# Variants of a minibinder against a bacterial PH domain-containing protein

The starting design is a 79-residue helical minibinder that lies against strands and loops of a bacterial PH domain-containing protein.

Starting design: DLHFDSLDDEIAYANNAGALILQNFELMQEQGASRAQLRAYVDAQYREHKDIFARLGDRSPDALDFFDQFFSEFYAVLQ

Target: MAKLDLREGEELIEQAAVSHVKKVLIMPQANPGNLFVTNQRVVFRPTQGRPSSQFEYELSDLRSFSVGMASTITLHTKSGEEHKITGMFNKKLISALEKAGLAQE

A model of the two together, with the target as the first chain:
Amino acid sequence: MAKLDLREGEELIEQAAVSHVKKVLIMPQANPGNLFVTNQRVVFRPTQGRPSSQFEYELSDLRSFSVGMASTITLHTKSGEEHKITGMFNKKLISALEKAGLAQE
Amino acid sequence: DLHFDSLDDEIAYANNAGALILQNFELMQEQGASRAQLRAYVDAQYREHKDIFARLGDRSPDALDFFDQFFSEFYAVLQ
Repeated sequence: MAKLDLREGEELIEQAAVSHVKKVLIMPQANPGNLFVTNQRVVFRPTQGRPSSQFEYELSDLRSFSVGMASTITLHTKSGEEHKITGMFNKKLISALEKAGLAQE
Repeated sequence: DLHFDSLDDEIAYANNAGALILQNFELMQEQGASRAQLRAYVDAQYREHKDIFARLGDRSPDALDFFDQFFSEFYAVLQ
């Protein structure tokens, strides 16, 4: 099981297996891994696929999230990037993002 | 290659398959695919993946729920 080293004062709200979709040119690439939602950040660590699919954002660097078909989550960063997350446990992750204080669009 | 030693690996595969099905469906919509073309794509994906989703659903209630909702949402959009 993937593990996130928590900072002092950081608490894990939820982690779940997901697929992070990243477009490479015109072709989508799905990368399985774990999404971690804490009281400080949202972190994706791939278990398979491309290491470049990993991301880590302080909550203050995230603008919002949105939910699409099959509970797919899109994280919207303040810099204008989008990270699409699909997975069978996404309902728990949606609750965690709300608990972390991230606005839903 | 397609054999899984653990439930975690099977979950990762199923999440990935779902993500790619959805992304390709959305791409087809953006490119102007007809309702019939989208329906044919979803039908083909259902046939290709039904056994792994059913097997995973037998071992995980969350996976069964995901499988049922995933394809029903596509068919609802295509009605």

Binder helix 1 runs along the strands, with N15 and N16 supplying hydrogen bonds. Binder residues I11, L56, D62, A63 and F66 gather around the target loop bearing M88 and F89, while E73 and F74 meet target A70 and M69.

All structures, and every judgment of stronger, weaker or unchanged binding, are computed rather than measured. Each mutant is built on the best design so far, called the template. Residues belong to the binder unless marked as the target's.

## 1. D9S, N16Y, A19L

All told, the D9S/N16Y/A19L mutant is predicted to bind far more weakly. In the template, N16 hydrogen-bonds to target S19 and the target A30 backbone, and A19 rests on target T86. Larger side chains may crowd these strands, but the mutant cannot be placed reliably, leaving the cause open.

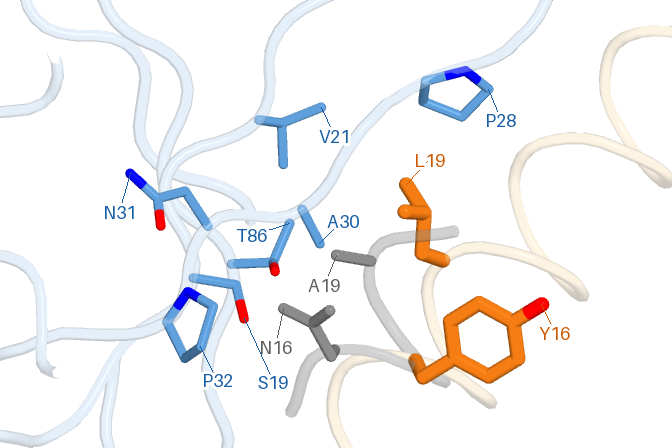
A19L and N16Y, with old side chains in gray, new ones in orange, and target residues including S19, A30 and T86 in blue. Each close-up shows one of several predicted models, with close polar atoms joined by dashes; the description keeps to bonds found in a majority of the models.

## 2. A14S, D62E

Against the template, A14S with D62E is predicted to make a better binder, and both swaps are kept. Position 14 still grazes target M88, and the longer acid at 62 still lies against target F89. D9 gains a hydrogen bond to target Q48, while A12 leaves target P32. These contacts single out neither swap.

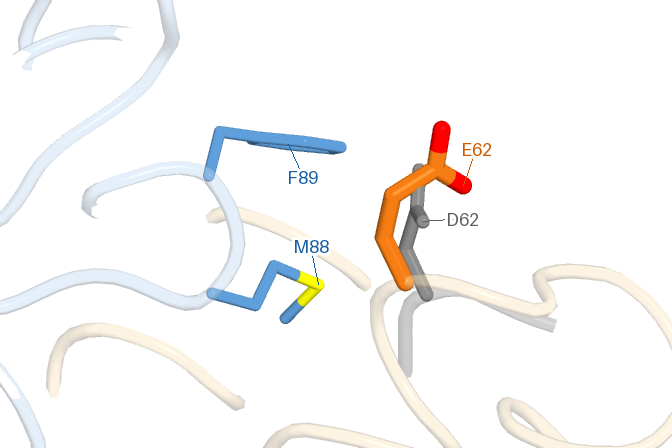
D62E beside target M88 and F89.

## 3. L56Y

According to the prediction, L56Y binds worse than the template and is dropped. Leucine presses against target M88, whereas tyrosine finds no lasting contact, and N16 loses its bond to the target A30 backbone. The larger, more polar ring probably fits poorly beside the methionine.

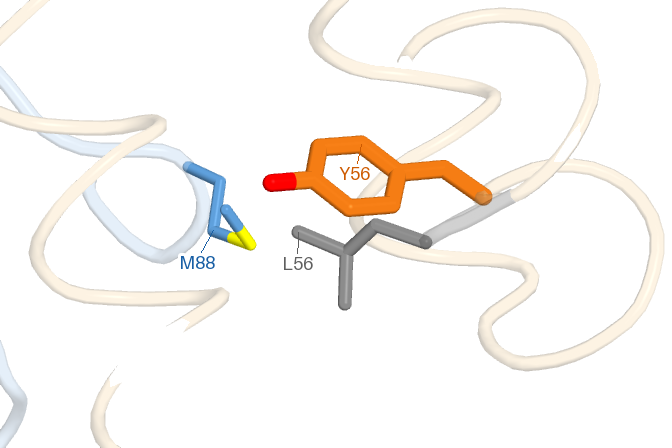
L56Y beside target M88.

## 4. F66M

F66M sends predicted binding sharply down, so the template stands. Phenylalanine covers target G87 and M88, but methionine retains only the latter. N15 also loses target G87, although E73 gains packing against target A70. A flat ring plausibly covers the exposed glycine backbone better than a flexible chain does.

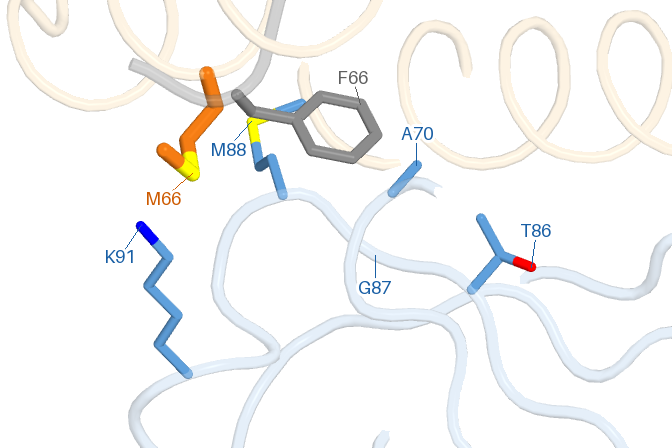
F66M with target T86, G87 and M88.

## 5. L20A, F67L, E73Q

Overall, the L20A/F67L/E73Q mutant is expected to bind far more weakly and is set aside. Shortening L20 and F67 removes their respective contacts with target A30 and, marginally, M88, while Q73 preserves the bond to the target A70 backbone. I11, N15 and N16 all lose interactions, suggesting a loosened helix 1 that a new salt bridge from D65 to target K91 cannot offset.

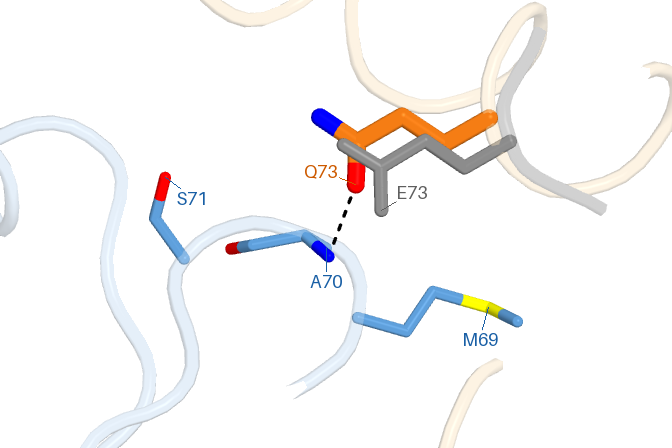
E73Q with target M69, A70 and S71.

## 6. N16R, E62W, A63K

Relative to the template, N16R/E62W/A63K is predicted to give a much poorer binder and is discarded. R16 keeps asparagine's partners, though it bonds to target S19 through its own backbone. W62 reaches target M88 as well as F89, and K63 stays against target M88, which L56 no longer touches. Added bulk or charge may disturb the packing around this nonpolar loop.

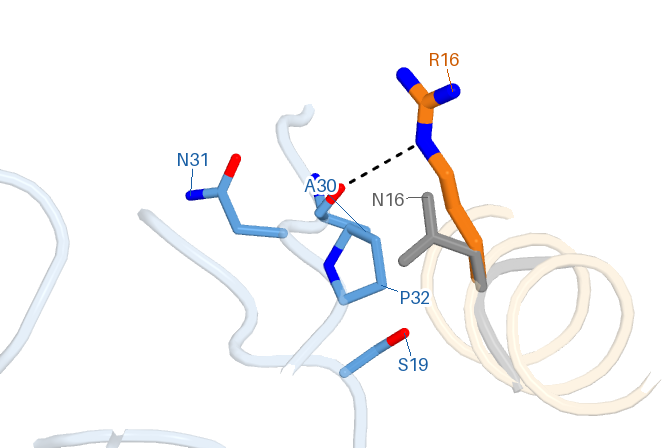
N16R with target S19, A30 and P32.

## 7. I11F, N15H

By the prediction, I11F/N15H binds far worse than the template, and neither swap is kept. I11 normally fits against target M88 and F89, and the N15 amide hydrogen-bonds to the backbones of target A17 and M88. Rings may not reproduce that geometry, but no dependable bound arrangement emerges to show the new contacts.

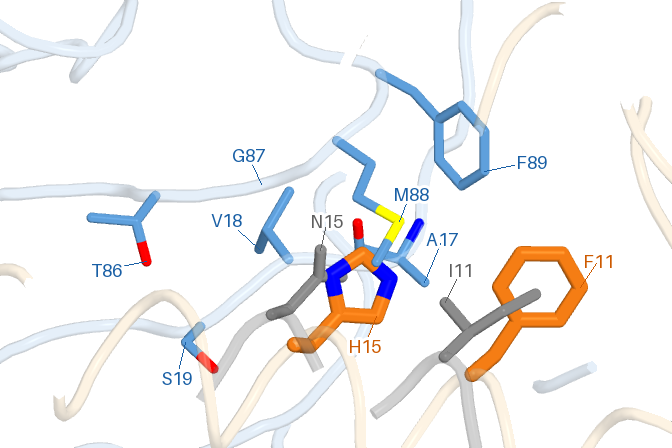
N15H and I11F with target A17, M88 and F89.

## 8. N15W, A19Q, E62I

With N15W, A19Q and E62I, computed binding falls steeply and the template stays. The mutant's placement is again uncertain. Tryptophan lacks the amide's paired donor and acceptor, so losing N15 is a plausible cause, although the swaps facing target T86 and F89 may contribute.

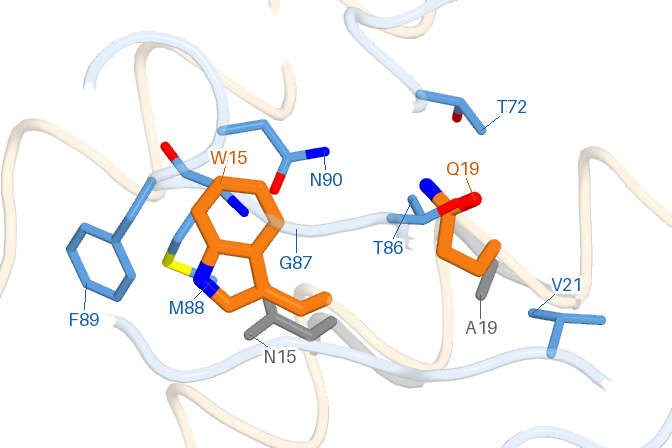
N15W and A19Q, laid onto the template's pose, with target T86, G87 and M88.

## 9. S60V

In sum, the S60V mutant is predicted to bind far more strongly and becomes the template. Serine in this binder loop has no stable partner on the target. Valine settles against target F89, and E62 adds contact with target M88. The small branched hydrocarbon probably extends the nonpolar cover over the target loop.

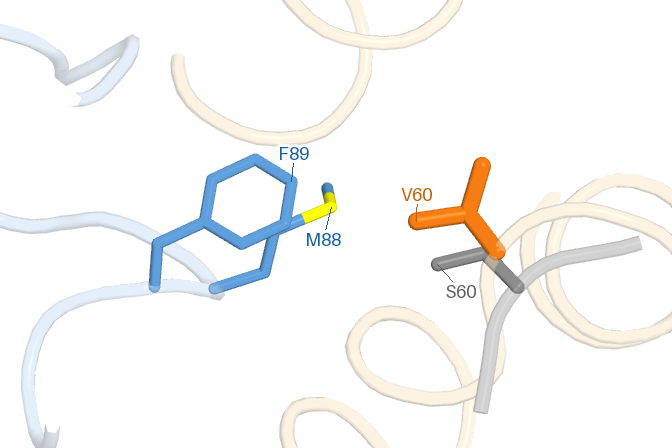
S60V beside target M88 and F89.

## 10. N16R

Against the template, N16R alone is predicted to leave binding about unchanged and is not adopted. Arginine gives up the hydrogen bond to target S19 but keeps the backbone bond to target A30 and the packing against target A30 and P32. This tolerance points toward E62W or A63K as the trouble in mutant 6, although the template differed there.

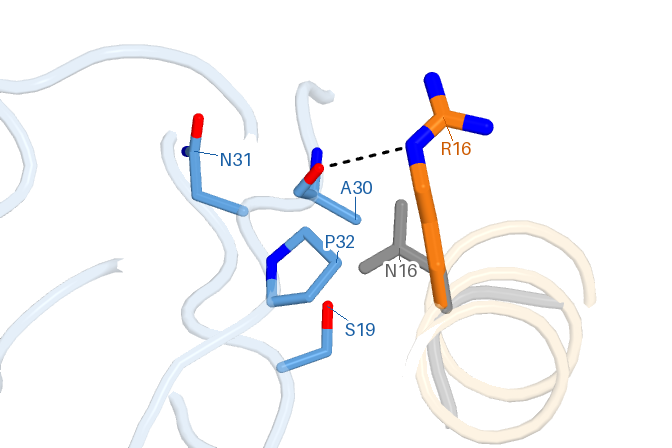
N16R near target S19, A30, N31 and P32.

## 11. A19Q, N24M, V60L

As modelled, A19Q/N24M/V60L binds worse than the template and is dropped. Unlike alanine, Q19 hydrogen-bonds to target T86 and the backbones of target S19 and K84. However, L60 leaves target F89 and only brushes target M88, M24 loses a faint contact with target P28, and the salt bridge from E30 to target K23 disappears. Losing valine's fit may outweigh the new polar bonds.

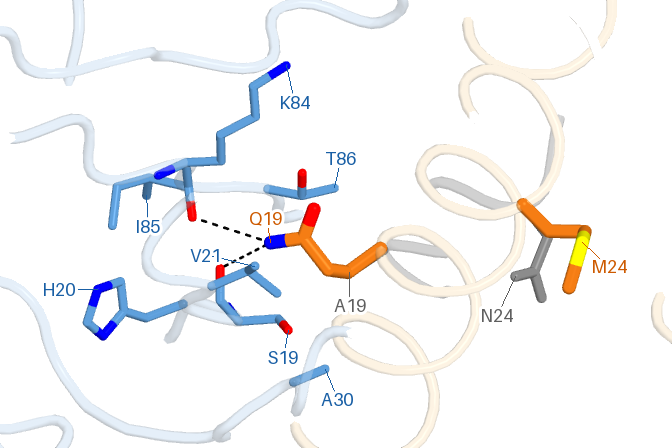
A19Q and N24M with target S19, K84 and T86.

## 12. Q23A, F70I, F74L

Q23A, F70I and F74L together move predicted binding up, and all are carried forward. A23 keeps target P28 but releases target V21, I70 only skims target A70, and L74 stays on target M69. L27 gains target M27, while L22 loses target T72. Smaller side chains may let the helices seat better, though no individual swap can be credited.

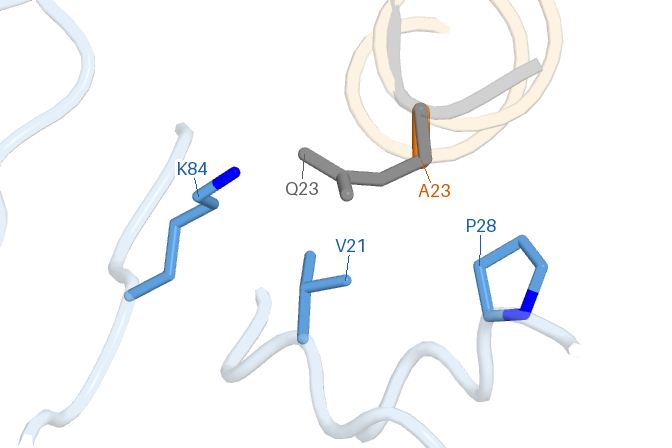
Q23A with target V21, P28 and K84.

## 13. A19L, A63T, E73I

On balance, the A19L/A63T/E73I mutant is predicted to bind more weakly, leaving the template in place. L19 spreads beyond target T86 onto target S19, H20, V21 and A30. Yet position 63 nearly loses target M88, as the packing of N15 and L56 against it disappears. Isoleucine cannot make E73's bond to the target A70 backbone, and N16's bond to target A30 also goes. Bulk at 19 may gain local contact at the expense of seating elsewhere.

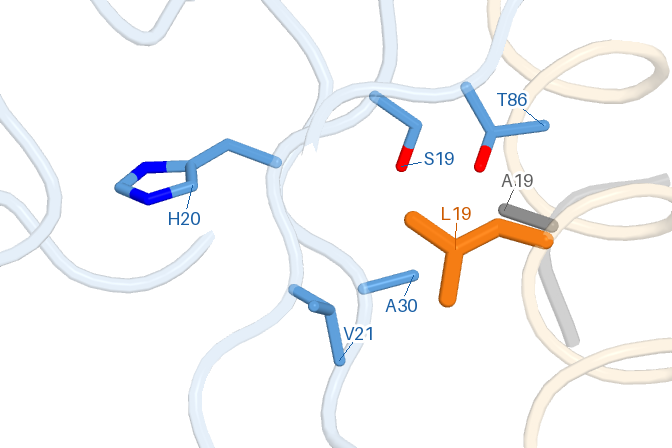
A19L with target S19, V21 and T86.

## 14. N24D, E26R

Compared with the template, N24D/E26R is predicted to give a roughly equivalent binder and is not kept. Position 24 remains at the fringe of target P28. Reversing the charge at 26 removes the salt bridge to target K84, which suggests that this pair contributes little.

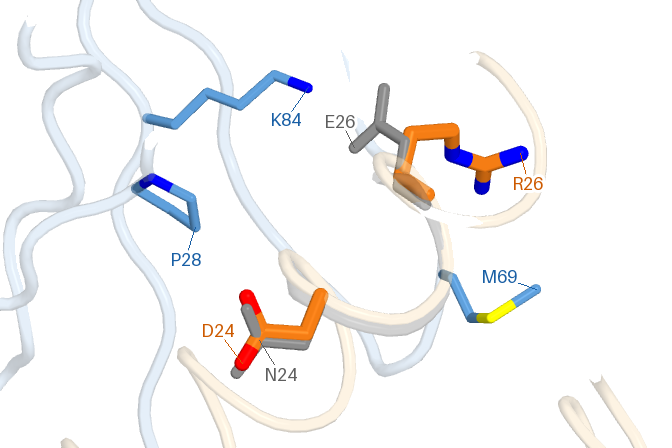
E26R and N24D with target P28, M69 and K84.

## 15. N24Y, V77D

According to the prediction, N24Y/V77D binds much like the template, which is retained. Both positions go from glancing to fuller contact, Y24 with target M27 and P28, and D77 with target M69. L27 loses target M27, so tyrosine may simply trade one contact for another.

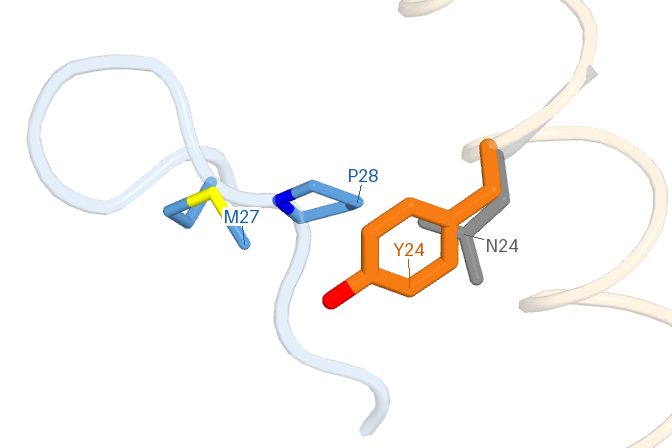
N24Y beside target M27 and P28.

## 16. D9E

D9E leaves computed binding essentially flat and is not adopted. Aspartate hydrogen-bonds to target Q48, whereas the longer glutamate only grazes it. That bond probably offers little advantage over bonding to water.

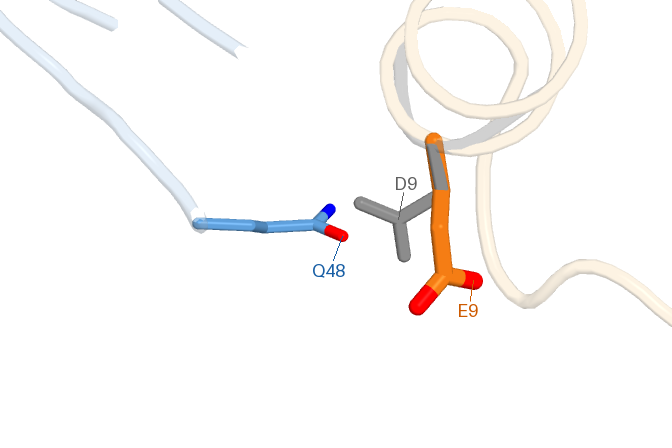
D9E beside target Q48.

## What the target favors

The best design is mutant 12, which carries A14S, Q23A, S60V, D62E, F70I and F74L. It has a confidently modelled interface and is predicted to bind far better than the start.

Final design: DLHFDSLDDEIAYSNNAGALILANFELMQEQGASRAQLRAYVDAQYREHKDIFARLGDRVPEALDFFDQIFSELYAVLQ

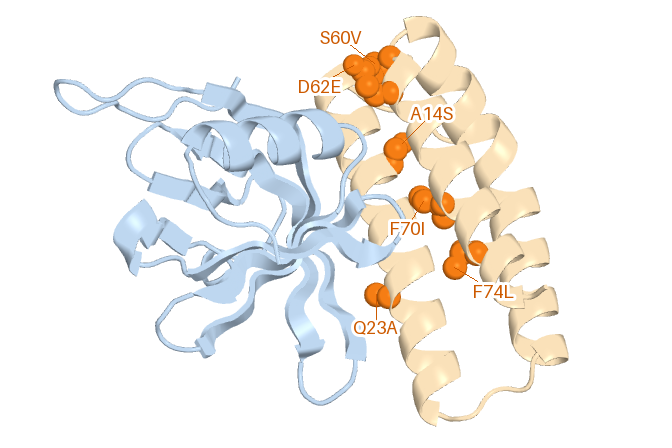
The final complex, with the target in pale blue, the binder in pale orange and side chains that differ from the start as orange spheres.

The predictions favor a closely fitted nonpolar surround for target G87, M88 and F89. Single swaps support valine over serine at 60, phenylalanine over methionine at 66, and leucine over tyrosine at 56. Combined swaps suggest, less firmly, keeping the backbone-bonding amide of N15, aliphatic I11 and L20, small alanines at 19 and 63, and a hydrogen-bonding side chain at 73. Smaller residues at 23, 70 and 74 are favored as a group.

Positions 9, 24, 26 and 77 appear more permissive, and 16 accepts arginine. The predictions argue against rings at 15, bulk at 19 or 63, and extra contacts that come at the cost of packing around target M88 and F89.